A binder to this site has to cover a small nonpolar patch on a helical surface while satisfying the charged and polar side chains around it. The target is a four-helix bundle protein from Bacteroidota, possibly one domain of a longer chain, and the binder is a 115-residue nanobody. Every structure here is computed, and every reported effect rests on a model's assessment of the interface rather than on measurement.

Target sequence: MKGSENIIVKLTFDFALEIINYCETLEANKRFVIANQLLKSGTSIGTNVREAQNAESKKDFIHKFKIAAKEIEETIYWLDLCHFSKSYPDCSHLKTQIQPITKIIKI

Starting nanobody: QVQLVESGGGLVQAGGSLRLSCAASGFTIIRKVLYWYRQAPGKEREWVAAIVQKTGETEYADSVKGRFTISRDNAKNTVYLQMNSLKPEDTAVYYCYVYKGRSYWGQGTQVTVSA

Backbone model:
Amino acid sequence: MKGSENIIVKLTFDFALEIINYCETLEANKRFVIANQLLKSGTSIGTNVREAQNAESKKDFIHKFKIAAKEIEETIYWLDLCHFSKSYPDCSHLKTQIQPITKIIKI
Amino acid sequence: QVQLVESGGGLVQAGGSLRLSCAASGFTIIRKVLYWYRQAPGKEREWVAAIVQKTGETEYADSVKGRFTISRDNAKNTVYLQMNSLKPEDTAVYYCYVYKGRSYWGQGTQVTVSA
Repeated sequence: MKGSENIIVKLTFDFALEIINYCETLEANKRFVIANQLLKSGTSIGTNVREAQNAESKKDFIHKFKIAAKEIEETIYWLDLCHFSKSYPDCSHLKTQIQPITKIIKI
Repeated sequence: QVQLVESGGGLVQAGGSLRLSCAASGFTIIRKVLYWYRQAPGKEREWVAAIVQKTGETEYADSVKGRFTISRDNAKNTVYLQMNSLKPEDTAVYYCYVYKGRSYWGQGTQVTVSA
């Protein structure tokens, strides 16, 4: 696989892979609605970061990162729901992995 | 076997310095992002710093920016965390972390900063 060596691109790509793995576990446990929402928000962080790498203006770059920030907040919300739902698979590794992404993208 | 081993923790007075090391084995770190996290008693594990091994690009949590420096020695397959101007709030177990198909954590090294 070829990709940018930019820290945020790498972080968000690795996070997206773990999101996919976790969502497959949710689907195996018939949690289809949450899995779909989490998959969309969790992987959209990386897509917007990737699009920002090709931004043609500073305004476009900032806009893509603002979208990524909104996807982060949605993803955290879904992860919190999974965390506090008694019967859901453990997601602590995702809650840990999103921390540096949140910090780097917010602002 | 993927393994991360932290070292360099200890007891230090506020304002002091420590240097942590994370030696990696069973894989080469050059294509990876290496992280430091920490966990204070009764608190959740929190991210501290990250470094892209190939490029040397770094990022830090706000609470440590300007005081801590993450670095690497790719020839030694090792990552460092230089901690300066230490505060009692920096007291925690410090963990090295890498993602390589799954999450790998080191055993942790204790840092205690006394007032």

Residues are numbered sequentially along each chain, not by an antibody scheme. The target's nonpolar I7, L11, P100 and I104 lie among the charged K10, D14, E18 and K103 and the polar H93, T96 and Q97. All mutations are in the nanobody, and each variant is built on and compared with the template, the best design so far.

K32R, in CDR1, leaves the ranking essentially unchanged. Neither lysine nor arginine makes a persistent contact with the target in this pose, and the exchange preserves the positive charge.

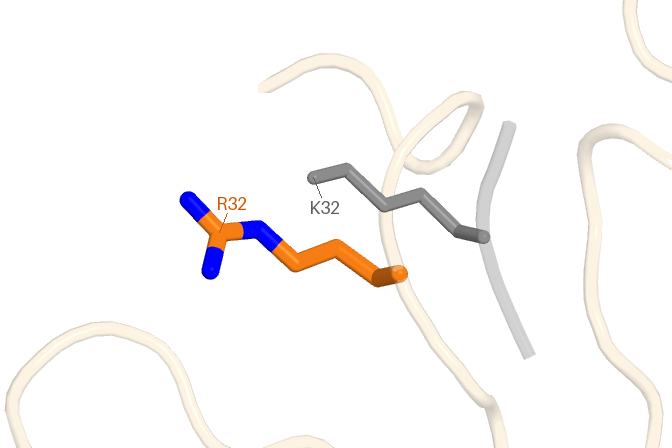
K32R, with no target residue near enough to draw; close-ups show the old side chain in gray, the new in orange and target residues in blue. Here and below, any dashes link polar atoms that lie close in one sampled model; some don't hold up in repeat predictions, and the text doesn't count them.

V52A+S103F is predicted to destabilize the complex severely. In the template, V52 of CDR2 rests against the target's I7 and K10, while S103 of CDR3 only grazes its H93. The variant trims one side chain and greatly enlarges the other, and with no reliable pose to inspect, the two effects cannot be separated.

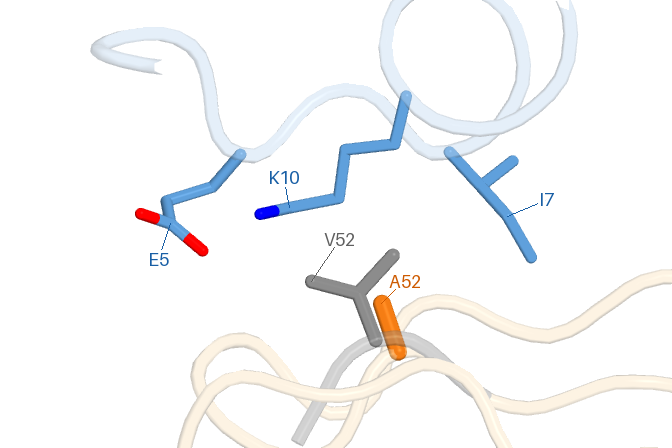
V52A beside the target's E5, I7 and K10.

E59Y+Y97F also ranks far lower, and the model cannot place it with confidence. E59 in CDR2 had lain against the target's I7 and I104, and Y97 in CDR3 had brushed its Q97. A rigid ring may fit poorly where the flexible glutamate sat, or the hydroxyl of Y97 may matter.

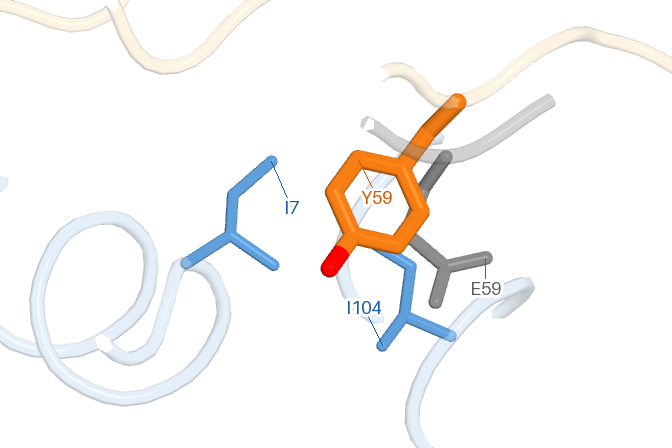
E59Y with the target's I7 and I104.

Y35R+G101V underperforms badly in silico. Y35 of CDR1 had covered the target's L11 and P100, a nonpolar surface that would poorly compensate a buried charge. Valine also restricts the CDR3 backbone at G101, near the target's E18. Either could account for the absence of a well-defined pose.

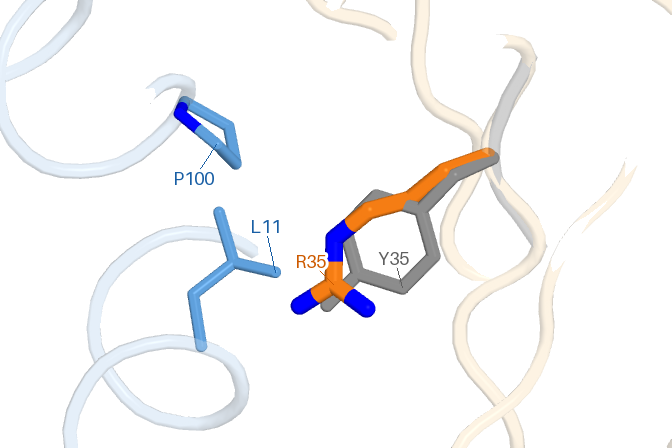
Y35R laid onto the template's pose, with the target's L11 and P100.

Y97H+S103E ranks level with the template. In CDR3, H97 now leans on the target's T96, and E103 lies against its H93 and hydrogen-bonds to T96. The nanobody's W47 and Y99 also pick up the target's I104 and H93, respectively. This edge of the site accommodates the polar pair, but the added contacts bring no net benefit.

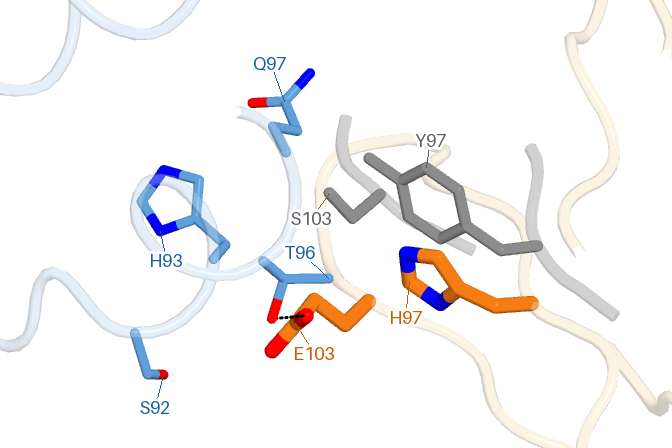
Y97H+S103E among the target's S92, H93, T96 and Q97.

V33F is predicted to stabilize the complex substantially. Valine at this CDR1 position contacts the target's K10 and L11; phenylalanine keeps both and extends to D14. The ring probably fills space that valine left open over the leucine and the aliphatic stem of the lysine. Elsewhere, framework residues Y37 and W47 gain the target's Q99 and I104, and E46 forms a salt bridge with its K103, while the nanobody's V52 loses touch with K10. This variant becomes the template.

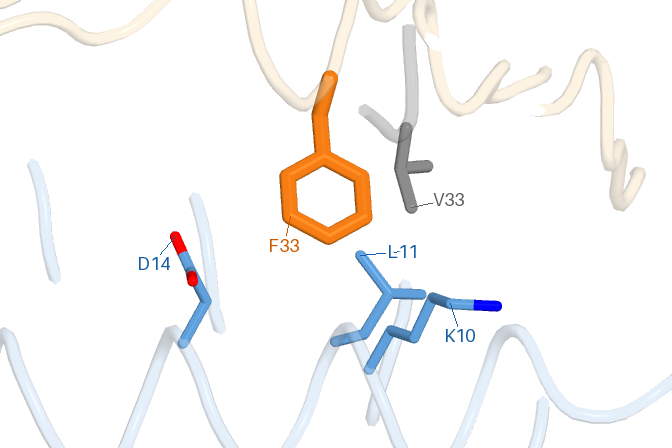
V33F against the target's K10, L11 and D14.

With V52I+Y97H, the design ranks much lower and has no dependable pose. The template's V52 contacts the target's I7, and its Y97 contacts T96. Because histidine was tolerated earlier, suspicion falls on crowding by the larger isoleucine, although that tolerance was seen with a different template and partner mutation.

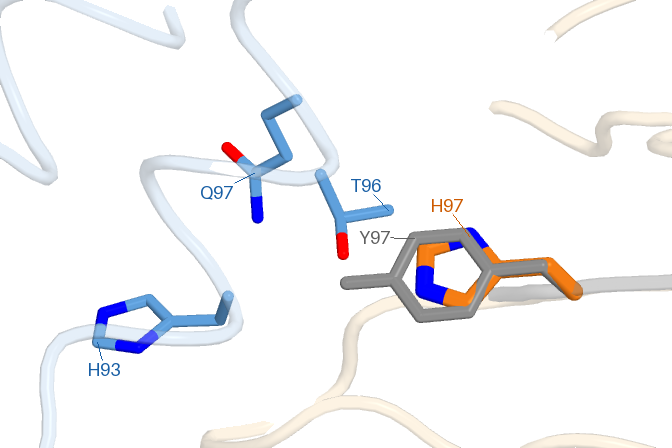
Y97H laid onto the template's pose, near the target's H93, T96 and Q97.

F33Y+Y35N is predicted to cause a large loss of complex stability. Both CDR1 rings had met the target's L11, with F33 also reaching K10 and D14, and Y35 reaching P100. Adding a hydroxyl to one and replacing the other with a small amide plausibly spoils this nonpolar cover, but no trustworthy pose emerges to show which change matters more.

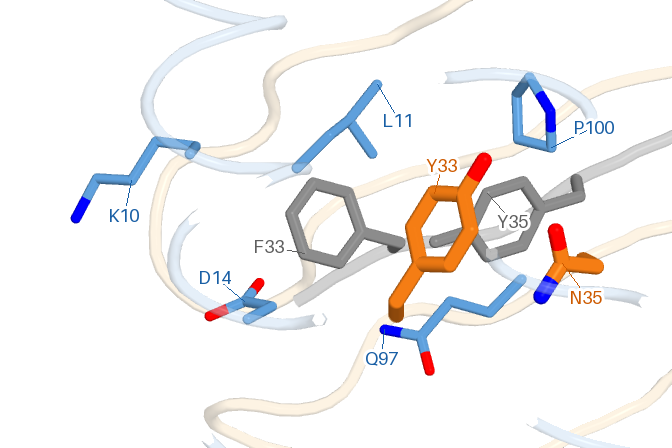
F33Y+Y35N with the target's K10, L11, D14, Q97 and P100.

K54S+Y99A outperforms the template in silico. Position 54 in CDR2 has no lasting target contact with either residue. In CDR3, Y99 had pressed against the target's E18 and H93, whereas alanine sits against its Q97. The backbone of the nanobody's G101 now hydrogen-bonds to E18, and its E57 gains the target's K10, although the salt bridge from E46 is lost. Removing the ring may let the loop settle closer, but neither mutation is tested alone. Both are carried forward.

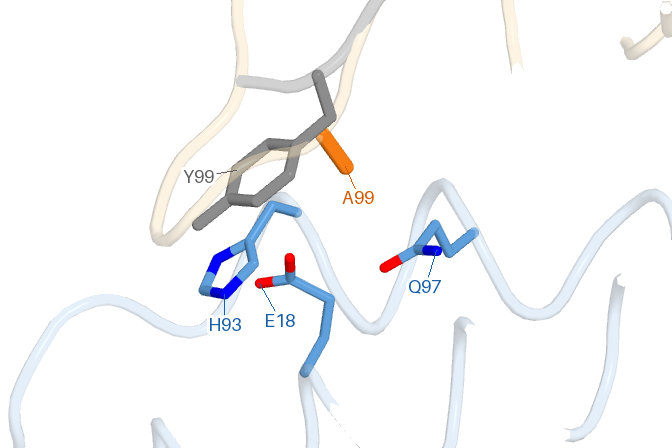
Y99A with the target's E18, H93 and Q97.

E57Q makes no appreciable difference to the ranking. The CDR2 glutamate had hydrogen-bonded to the target's N6 and formed a salt bridge with K10. Glutamine still lies along K10 and bonds to the backbone of the target's E5 instead, suggesting that a neutral polar group can stand in for the charge.

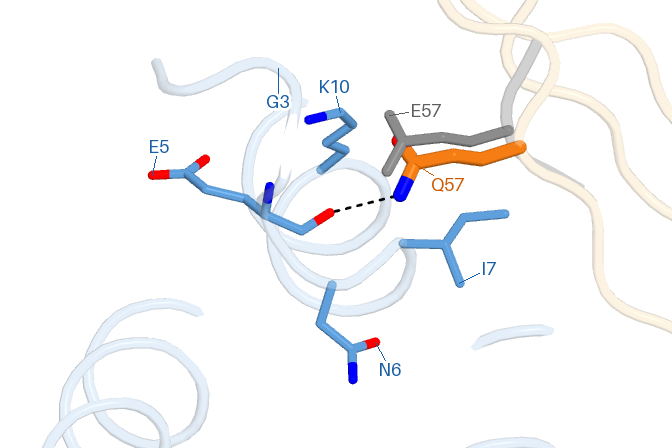
E57Q near the target's E5, N6, I7 and K10.

For V52S+S103Y, the prediction is a sharply destabilized complex without a credible pose. The template's V52 touches the target's I7 and K10, and its S103 now rests on H93. Serine brings a hydroxyl next to nonpolar I7, while tyrosine may be too bulky beside the histidine. The earlier ring at position 103 accompanied a similar drop, though it too was paired with a change at 52.

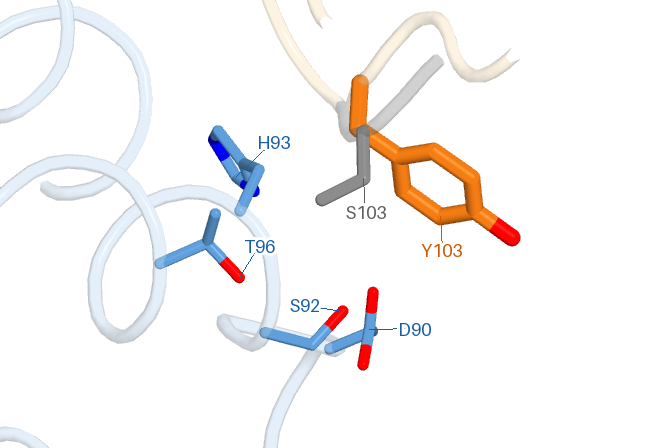
S103Y beside the target's D90, S92, H93 and T96.

A99D ranks far below the template. Alanine had fitted against the target's Q97, and the aspartate variant cannot be positioned reliably. A carboxylate here would probably be costly to desolvate and could be repelled by the target's nearby E18.

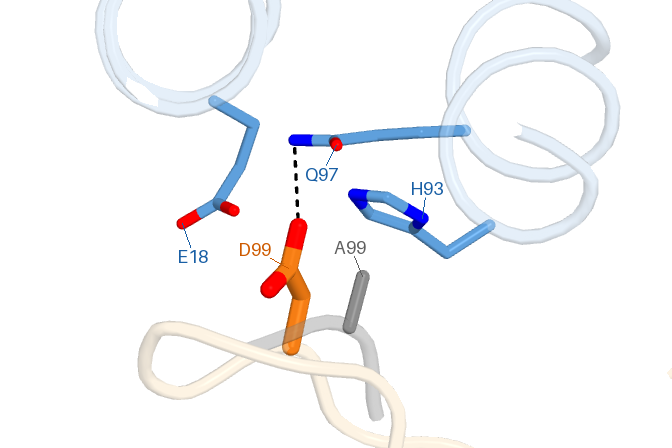
A99D with the target's E18, H93 and Q97.

V52A+T58A ranks higher and becomes the template. In CDR2, A52 gives up valine's contacts with the target's I7 and K10, position 58 still only skims I7, and E57 loses its packing against K10. These contacts do not explain the gain, which cannot be assigned to either mutation. The result does show that A52 can be accommodated, pointing to S103F as the likelier liability in the earlier pair, albeit on another template.

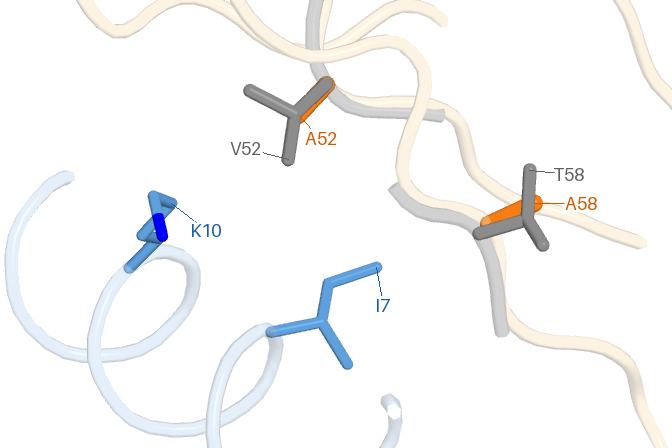
V52A+T58A with the target's I7 and K10.

G101S+S103R underperforms by a wide margin in silico, yielding no convincing pose. In the template's CDR3, the G101 backbone bonds to the target's E18, while S103 lies against H93 and hydrogen-bonds to its backbone. A long, cationic arginine may be unable to reproduce that close fit, though the paired change leaves the cause open.

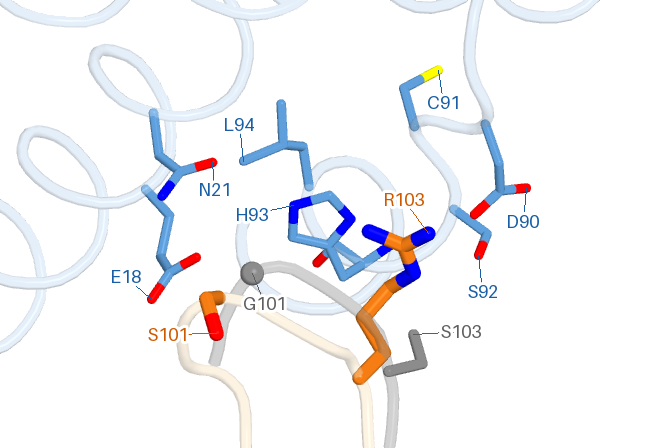
G101S+S103R laid onto the template's pose, with the target's E18, N21, D90 and H93.

G101A is predicted neither to stabilize nor to destabilize the complex. Alanine retains the backbone hydrogen bond to the target's E18 and adds one to H93. Since these bonds use the main chain, a methyl group apparently costs little.

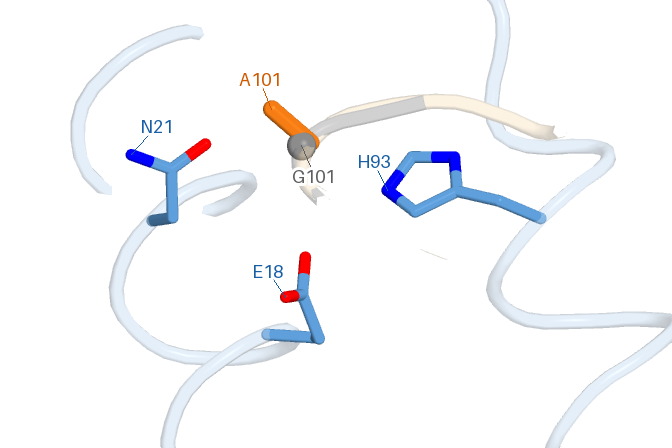
G101A near the target's E18, N21 and H93.

R102S performs on a par with the template in silico. Both side chains at this CDR3 position make only glancing contact with the target's H93, so the arginine seems dispensable. A new salt bridge between the nanobody's D62 and the target's K106 brings no evident gain.

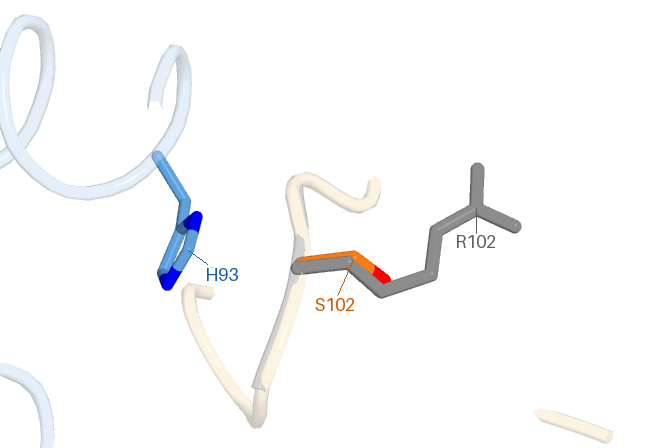
R102S beside the target's H93.

G101S alone ranks about the same as the template. Serine keeps the backbone bond to the target's E18 and adds a hydrogen bond to N21. Its neutrality implicates S103R, alone or in combination, in the large drop seen when the two were paired.

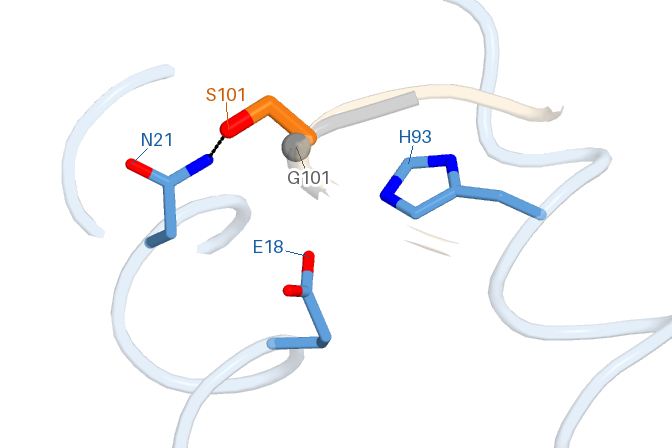
G101S with the target's E18, N21 and H93.

The best design overall is V33F+V52A+K54S+T58A+Y99A, which ranks far higher than the starting nanobody and has a confidently predicted interface.

Final nanobody: QVQLVESGGGLVQAGGSLRLSCAASGFTIIRKFLYWYRQAPGKEREWVAAIAQSTGEAEYADSVKGRFTISRDNAKNTVYLQMNSLKPEDTAVYYCYVAKGRSYWGQGTQVTVSA

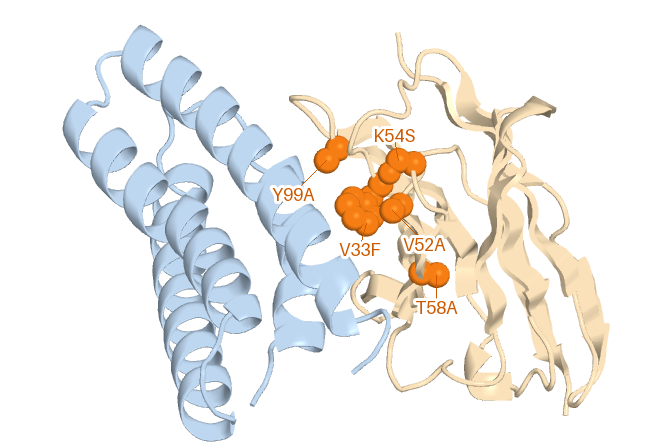
The final complex, with the target in pale blue, the nanobody in pale orange and side chains that differ from the start as orange spheres.

For this target, the predictions favor aromatic cover over the nonpolar patch. The nanobody's F33, the clearest single gain, spans the target's I7, K10, L11 and D14; Y35 covers L11 and P100; and framework W47 meets P100, K103 and I104. The nanobody's E59 adds packing on I7 and I104, and its Y37, Y97 and W105 gather around the target's T96.

At the rim, the predictions favor polar partners and compact side chains. In the final model, the nanobody's K32 forms salt bridges with the target's D14 and E18, and its E57 pairs with N6 and K10, though glutamine serves about as well. CDR3 fares best with alanine at 99, with glycine, alanine or serine at 101 so that the backbone can reach the target's E18, and with serine at 103 against H93, where glutamate was also tolerated in an earlier pair.

The clearest mutation to avoid is aspartate at nanobody position 99. Aromatic residues or arginine at 103, replacement of the Y35 ring, tyrosine at 33 or 59, phenylalanine at 97, isoleucine or serine at 52 and valine at 101 also warrant caution, although each appears only in paired variants that rank far lower.